Designing a minibinder against the arabinose operon regulatory protein

A tryptophan sits on one of the strands of this site, offering a broad, flat ring to an approaching helix. It belongs to the arabinose operon regulatory protein of Pseudomonadota, the target of a 63-residue minibinder with three helices. Every structure and binding outcome here is computed, and none is measured.

Target sequence: MMTYRDAWFELALLTNGRSFPRHTHDEFVISANLSGLETVWLDGETFVATNDMVTTYNPDQLQGSDNEFDRWQCASLYVHPRAFEHYFHQTFRFSRGWNPSAQLASELKQLVTSDLDDSTRQERIILLLAGLMENQHHVPSQGQVKEAERITRIKDGLLNDLSDVPTLDQLAQQENLSVAHLVRSFNQAVGLPPLAWLMQRRMCKARELLRQGTAISQVAGDVGFADQAHFTKAFNRYNAMTPGQFRRINF

Starting binder: DLIKLFKKLYKELNDEERKKVQKEISEIYEYAYEIGVTSIDSEIFFKILVIVIKYILKRRKQQ

Computed backbone of the complex, before any changes:
Amino acid sequence: MMTYRDAWFELALLTNGRSFPRHTHDEFVISANLSGLETVWLDGETFVATNDMVTTYNPDQLQGSDNEFDRWQCASLYVHPRAFEHYFHQTFRFSRGWNPSAQLASELKQLVTSDLDDSTRQERIILLLAGLMENQHHVPSQGQVKEAERITRIKDGLLNDLSDVPTLDQLAQQENLSVAHLVRSFNQAVGLPPLAWLMQRRMCKARELLRQGTAISQVAGDVGFADQAHFTKAFNRYNAMTPGQFRRINF
Amino acid sequence: DLIKLFKKLYKELNDEERKKVQKEISEIYEYAYEIGVTSIDSEIFFKILVIVIKYILKRRKQQ
Repeated sequence: MMTYRDAWFELALLTNGRSFPRHTHDEFVISANLSGLETVWLDGETFVATNDMVTTYNPDQLQGSDNEFDRWQCASLYVHPRAFEHYFHQTFRFSRGWNPSAQLASELKQLVTSDLDDSTRQERIILLLAGLMENQHHVPSQGQVKEAERITRIKDGLLNDLSDVPTLDQLAQQENLSVAHLVRSFNQAVGLPPLAWLMQRRMCKARELLRQGTAISQVAGDVGFADQAHFTKAFNRYNAMTPGQFRRINF
Repeated sequence: DLIKLFKKLYKELNDEERKKVQKEISEIYEYAYEIGVTSIDSEIFFKILVIVIKYILKRRKQQ
């Protein structure tokens, strides 16, 4: 349902959405979910759009989404491709489609839910765009950049050879941290401790190899298990089925 | 795949659980933004999946 339109902007409230196959728009699209979750595919990446973020799409950017798995309502703002040139005297394109900000999400939702006159609505749209442009230019602090780089090095070290994984002591020494510090920092950044995260990556690789038809004993070795019995126990623990059962379901 | 599994498990949650899951997912993306993550990958989906499984297992223990 369209709630506002002028030469540069259109606002709509979308309800009871469905899967949107991959498509493009001539306008920028800027969205905030009032309720429900949405999975968004954008240029080969998939993310989950929550109520505390703004999703942004550039003109002609290939995009798709699915919201059929939840009760979904969304405020959508369509922006003329030359609006940034008109209002901000510069060309602009979003460098990422996910923009966490409860404040910006709330501002977009209010554009469709509040009783505003047209000039107030237009001014708030311009302010929303300015806020999104600033959000897109966020530069993490030097400490945050160093932490992200450290986490990347640890991940790379763990994944370099699944059959010859460094110890936590070795990784901690490499990064000049205690083991406890390493584990906490990694868990905060990634959501799992390093070795638990590595196990998830081993299971991802194992599932891929099983789908390709690789023998179960070979899969166990390829993902770093000493034998098939240990692999089968871990696989069952993480996937709620044995490797053999998994293969039967996926073939 | 992971996306299909997430959607299947999420549908099993009640409204209160879904609100809590959404909050926790938002926190994952907020932290990623704060530390300058430039690309979303399967790790984010594993974290999201773990959150959903946590609430399903909690319900099963209470039954």

Each candidate mutates the running best, initially the starting binder, and is compared with it. Mutations are always in the binder, and only those of a new running best carry forward.

1. Q: What does F6L+Y29L+Y31W do? A: It brings a large predicted loss, with no reliable pose. Beforehand, Phe6 in the binder's first helix rests on target Thr39, Val48 and Phe69. In the second helix, Tyr31 touches target Ala189, while Tyr29 covers target Phe47, Val48, Met53 and Trp98 and hydrogen-bonds to the Val48 backbone. Leucine cannot make that bond, but any of the mutations could be responsible.

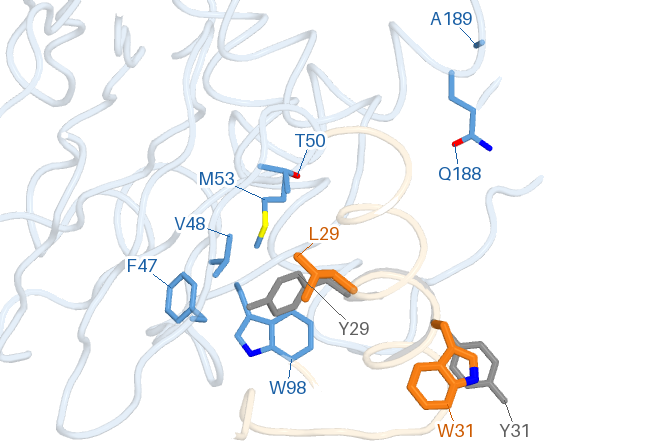
Y29L and Y31W with target residues including Phe47, Trp98 and Ala189, showing old side chains in gray, new ones in orange and the target's in blue. Each close-up shows one of several predicted models, with close polar atoms joined by dashes; the text goes by what most predictions agree on, which may be fewer bonds.

2. Q: How does I25W+E34L+T38L fare? A: It is predicted to diminish binding, and its placement is uncertain. In the running best, second-helix Ile25 lies against target Val48 and Thr50, whereas the binder's Glu34 and loop residue Thr38 only graze the target. Tryptophan may be too bulky for the isoleucine's space, though it is not tested alone.

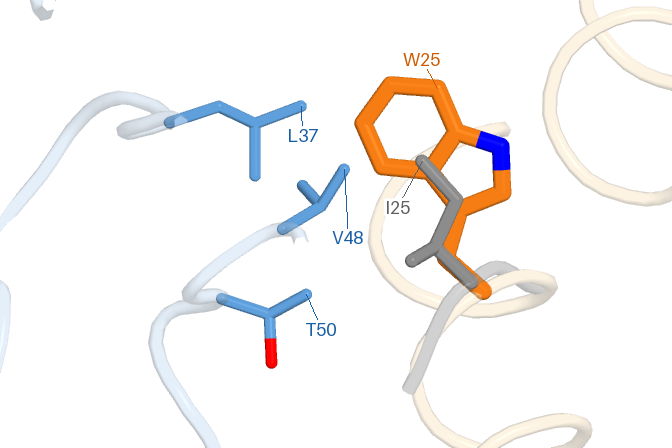
I25W, overlaid on the earlier pose, with target Leu37, Val48 and Thr50.

3. Q: What comes of Q22E+Y29N+F46M? A: The predicted loss is large, and no convincing complex forms. Second-helix Gln22 normally hydrogen-bonds to the side chain and backbone of target Asn51, and glutamate lacks its hydrogen-donating amide. Asparagine at binder position 29 puts a short polar group over a nonpolar patch. Methionine replaces the third-helix ring that touches target Cys204. Their separate effects are unknown.

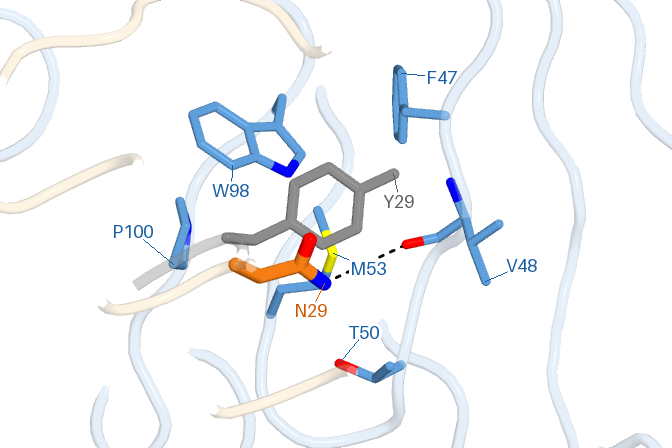
Y29N with target Phe47, Val48, Met53 and Trp98.

4. Q: And Y29A+F45H? A: Predicted binding is about unchanged, so the running best stays. The pose shifts, and binder Ala29 touches target Trp98 and Pro100. In the third helix, Phe45 had covered target Thr46, Phe47 and Val48; histidine keeps Phe47 and hydrogen-bonds to the Val48 backbone. It may be standing in for the tyrosine's lost bond. In this combination, at least, the binder's Tyr29 is dispensable.

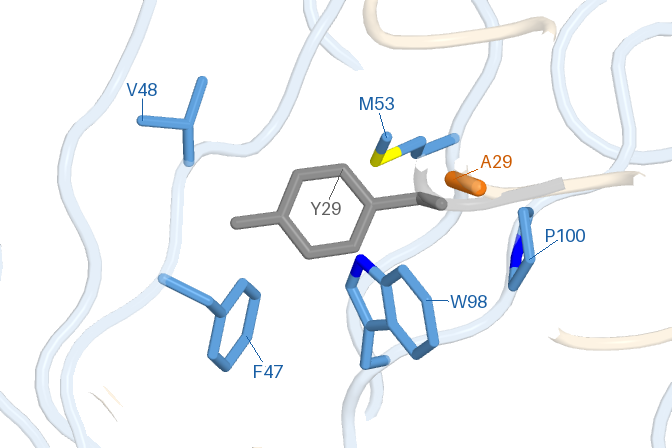
Y29A with target Phe47, Val48, Trp98 and Pro100.

5. Q: Where does S26I+Y33I+V37K lead? A: To a predicted gain and a new running best. The pose moves, and second-helix position 26 trades a hydrogen bond with target Thr50 for packing against Asp52, Met53 and Pro100. Binder Ile33 gives up the tyrosine's contacts with target Asn135 and His138, keeps Arg96 and Pro100, and adds Trp98. Loop residue Lys37, like the valine before it, only brushes target Trp98. The isoleucines plausibly suit the nonpolar surface around the proline, although the credit is shared among all three mutations.

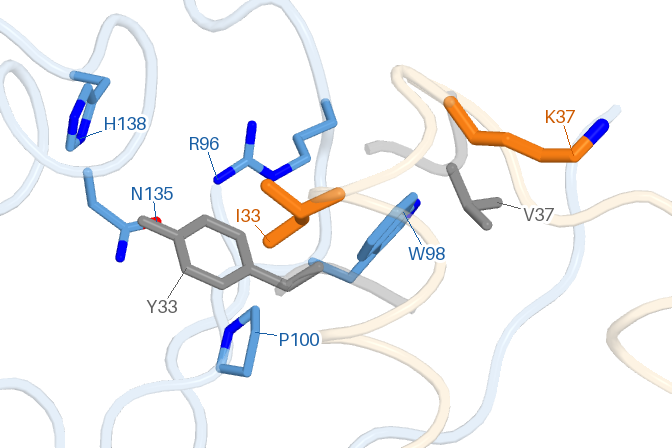
Y33I and V37K with target Arg96, Trp98, Pro100, Asn135 and His138.

6. Q: What is the effect of Y10A+I25V+T38V? A: The candidate is predicted to diminish binding. First-helix Tyr10 leans on target Leu37 and Phe69, but alanine scarcely reaches Phe69, and binder Phe6 also loses Leu37. Binder Val25 still meets target Thr50, and loop position 38 remains marginal. Removing the tyrosine ring is the likeliest cost, since that mutation changes the packing most.

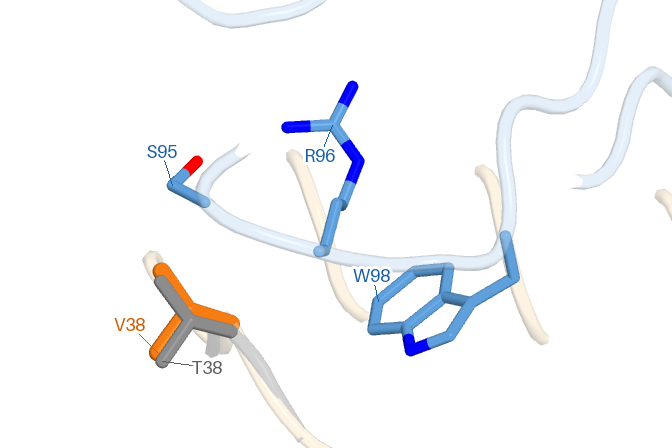
T38V with target Ser95, Arg96 and Trp98.

7. Q: How about Q22I+Y29L? A: A large predicted loss follows, without a trustworthy pose. In the running best, binder Gln22 hydrogen-bonds to target Asn51, and binder Tyr29 bonds to the target's Val48 backbone while covering Met53, Trp98 and Pro100. Both replacements can pack, but neither side chain can hydrogen-bond, which may explain the result.

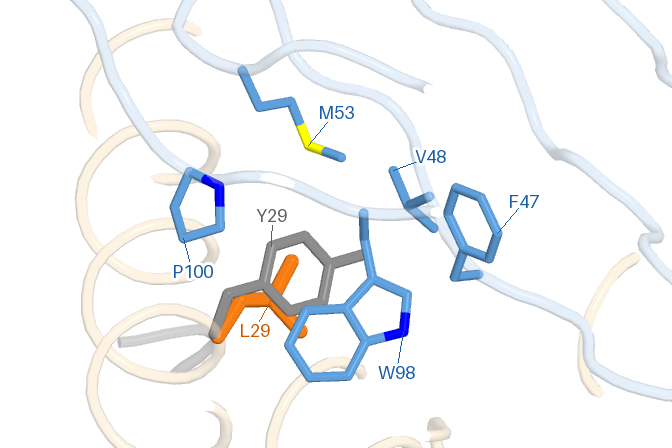
Y29L, overlaid on the earlier pose, with target Val48, Met53, Trp98 and Pro100.

8. Q: What happens with Y29L+E30K+I40L? A: It is predicted to diminish binding sharply, and no pose is dependable. Besides replacing the binder's Tyr29, it reverses the charge at position 30, beside target Pro100. It also reshapes loop residue Ile40, which sits on target Phe47 and Trp98 and bonds through its backbone to Glu45. Y29L recurs in the losses so far, but always with other mutations.

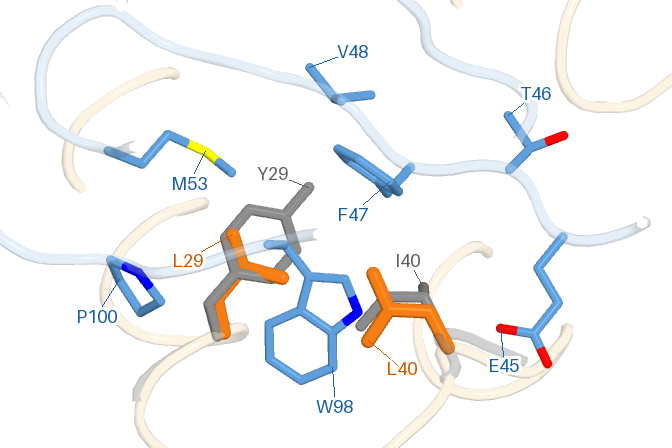
Y29L and I40L with target Glu45, Phe47, Val48 and Trp98.

9. Q: What does Q22R+Y29W give? A: It gives a large predicted loss and no credible docking. Arginine is longer than the binder glutamine that pairs with target Asn51, and it adds a charge. Tryptophan keeps binder position 29 aromatic but lacks the hydroxyl that can reach the target's Val48 backbone. Either could be a poor geometric fit.

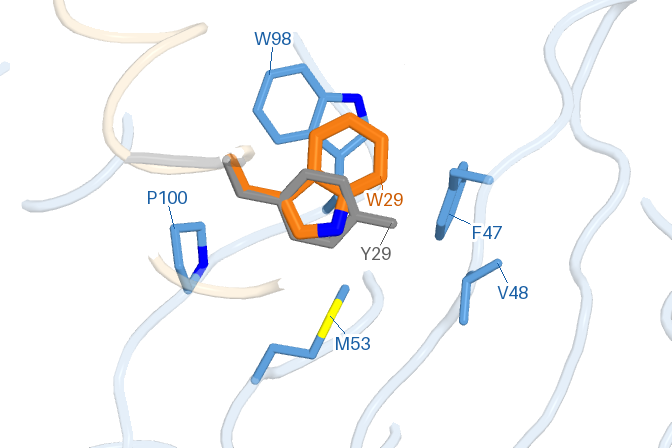
Y29W, overlaid on the earlier pose, with target Phe47, Val48, Met53 and Trp98.

10. Q: How does L2N+S39K compare? A: It is predicted to boost binding and becomes the running best. Position 2, at the start of the binder's first helix, has no lasting target contact before or after. Loop residue Lys39 lies against target Glu45, as the serine did, and binder Lys7 stops packing against target Asp66. A positive charge near the glutamate could help, but no new salt bridge appears, and the contacts leave the gain unexplained.

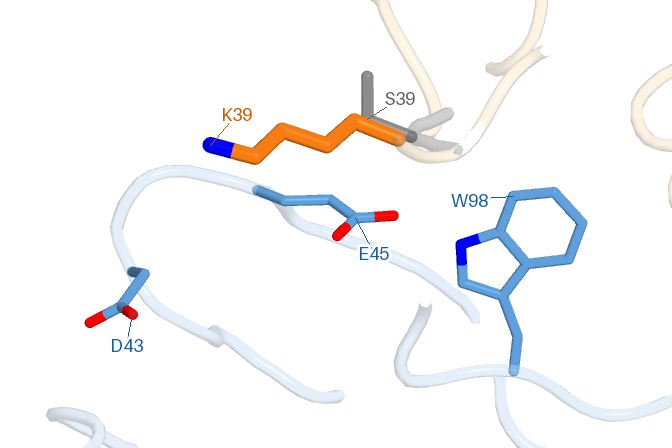
S39K with target Asp43, Glu45 and Trp98.

11. Q: What follows from F6I+I26Y? A: The result is a large predicted loss. Binder Phe6 had rested on target Leu37 and Val48, whereas isoleucine finds no stable contact. Binder Tyr26 keeps target Asp52 and Pro100, reaches Ser101 and hydrogen-bonds to the Ala102 backbone, but leaves Met53. The binder's Phe45 also loses target Val48. The new bond apparently cannot repay the lost nonpolar packing.

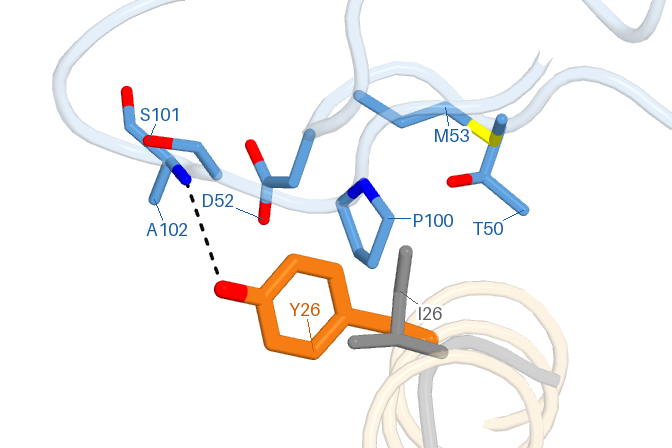
I26Y with target Asp52, Met53, Pro100, Ser101 and Ala102.

12. Q: What about Y29R+I33T? A: This pair is predicted to diminish binding greatly. Binder Arg29 preserves the bond to the target's Val48 backbone and adds one to Thr50, but gives up the packing on Met53, Trp98 and Pro100. Binder Thr33 only skims Pro100, where isoleucine covered it along with Arg96 and Trp98. Hydrogen bonds seem a poor substitute for covering this hydrophobic patch.

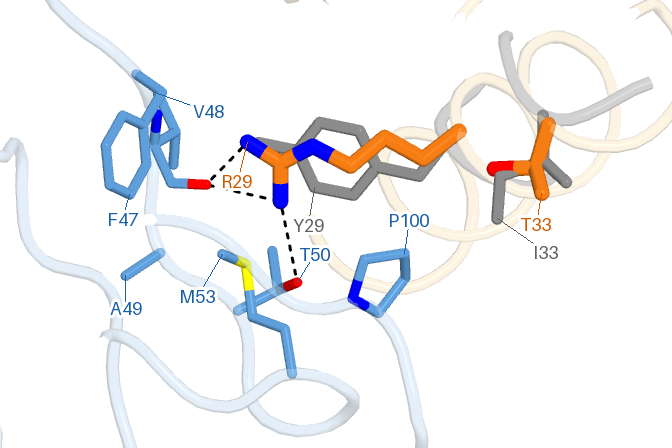
Y29R and I33T, with the old binder overlaid on the new pose, beside target Val48, Thr50, Met53 and Pro100.

13. Q: How does Q22I+I26N+Y29V turn out? A: The predicted loss is large, and the binding mode is unresolved. All three mutations lie along one face of the binder's second helix. They remove the glutamine that bonds to target Asn51, put a polar amide where isoleucine meets target Met53 and Pro100, and drop the tyrosine's bond to target Val48. No single one can be blamed.

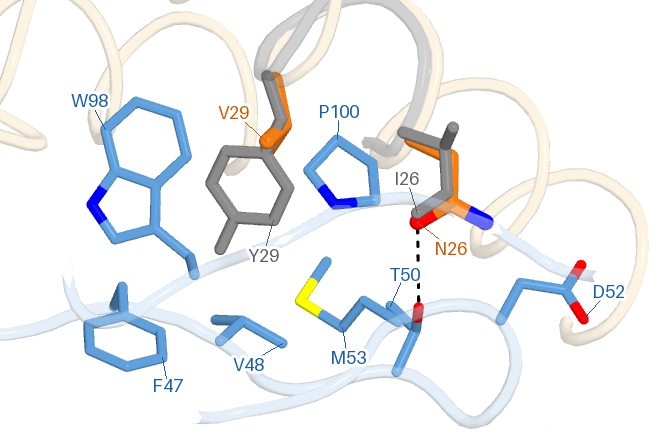
Y29V and I26N with target Val48, Asp52, Met53, Trp98 and Pro100.

14. Q: What does F6K+Y10K+I33M do? A: It is predicted to diminish binding steeply, leaving no reliable pose. The first-helix rings that cover target Leu37, Val48 and Phe69 become lysines, whose charges probably suit that surface poorly. Methionine keeps binder position 33 nonpolar, where isoleucine meets target Arg96, Trp98 and Pro100, but its own effect cannot be separated.

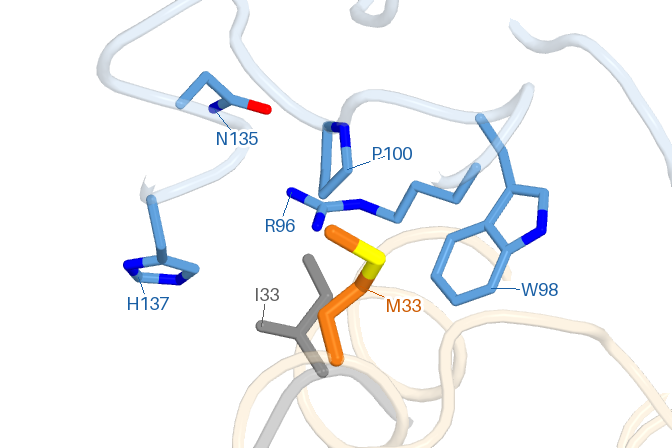
I33M, overlaid on the earlier pose, with target Arg96, Trp98 and Pro100.

15. Q: And E30N+I35K+I48R? A: A predicted gain makes this the running best. Binder Asn30 touches target Pro100, as the glutamate did. Positions 35 and 48, in the binder's second and third helices, make no persistent target contact in either form. Elsewhere, binder Ile25 gains target Val48, Tyr29 gains target Phe47, and Lys39 hydrogen-bonds to the target's Asp43 backbone. The benefit may be indirect, through a more closely seated binder.

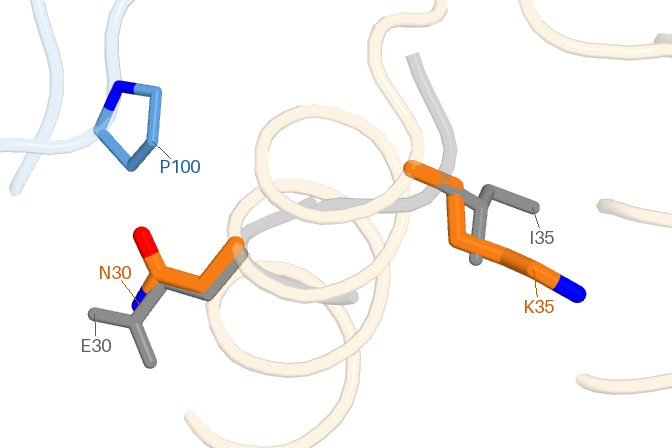
E30N and I35K with target Pro100.

16. Q: What comes of N30E+I33E+K39S? A: It brings a predicted loss. Binder Glu33 forms a salt bridge with target Arg96 but loses Trp98. Binder Ser39 gives up the bond to target Asp43 and hardly touches Glu45, while the restored Glu30 still meets target Pro100. The binder's Ile26 and Ile40 lose target Pro100 and Phe47, respectively. The salt bridge seemingly does not offset the looser packing.

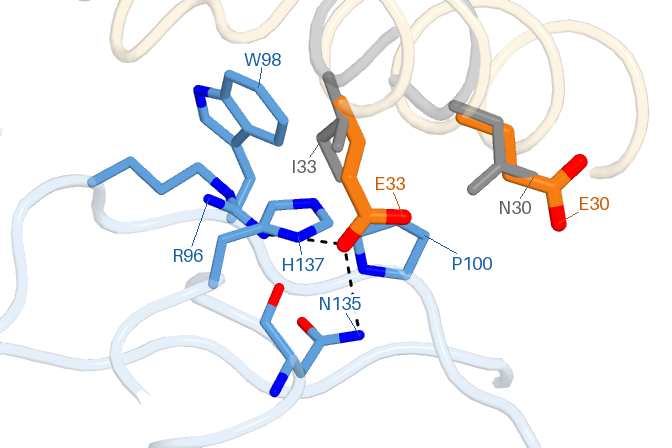
I33E and N30E with target Arg96, Trp98 and Pro100.

The overall best is candidate 15, which carries L2N+S26I+E30N+Y33I+I35K+V37K+S39K+I48R. It shows a large predicted gain over the starting binder, and its interface is modelled with confidence.

Final binder: DNIKLFKKLYKELNDEERKKVQKEIIEIYNYAIEKGKTKIDSEIFFKRLVIVIKYILKRRKQQ

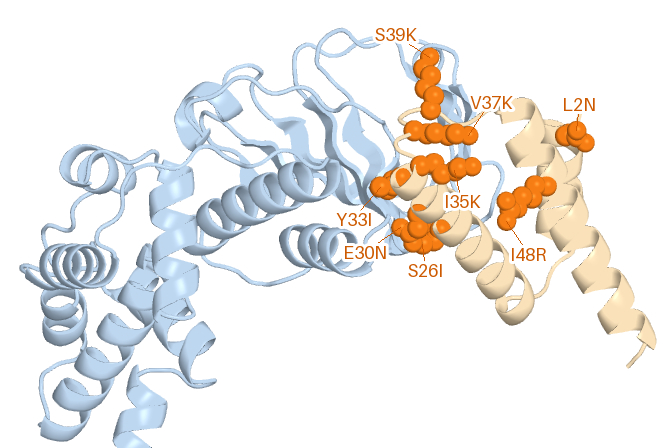
The final complex, with the target in pale blue, the binder in pale orange and side chains that differ from the start as orange spheres.

So what does this target want? The predictions favor nonpolar coverage of its Phe47, Val48, Met53, Trp98 and Pro100. The binder supplies this with isoleucines at 25, 26, 33 and 40, phenylalanines at 45 and 46, and Tyr29, which also hydrogen-bonds to the target's Val48 backbone. That tyrosine is the safest choice, although alanine is tolerated alongside F45H. Aromatic rings at binder positions 6 and 10 suit the neighboring patch around target Leu37 and Phe69.

Around this core, the predictions favor keeping the binder's Gln22 against target Leu37 and Thr50, its Lys7 and Lys11 near target Asp66 and Glu68, and its Lys39 beside target Asp43 and Glu45. Polar residues are welcome at binder positions 2, 35 and 48, which make no lasting contact. Since every candidate combines mutations, these single-position preferences remain inferences. The changes to avoid appear to be removing the first-helix rings, putting bulky aromatics at 25 or 26, and trading hydrophobic packing at 26, 29 or 33 for an extra hydrogen bond or salt bridge.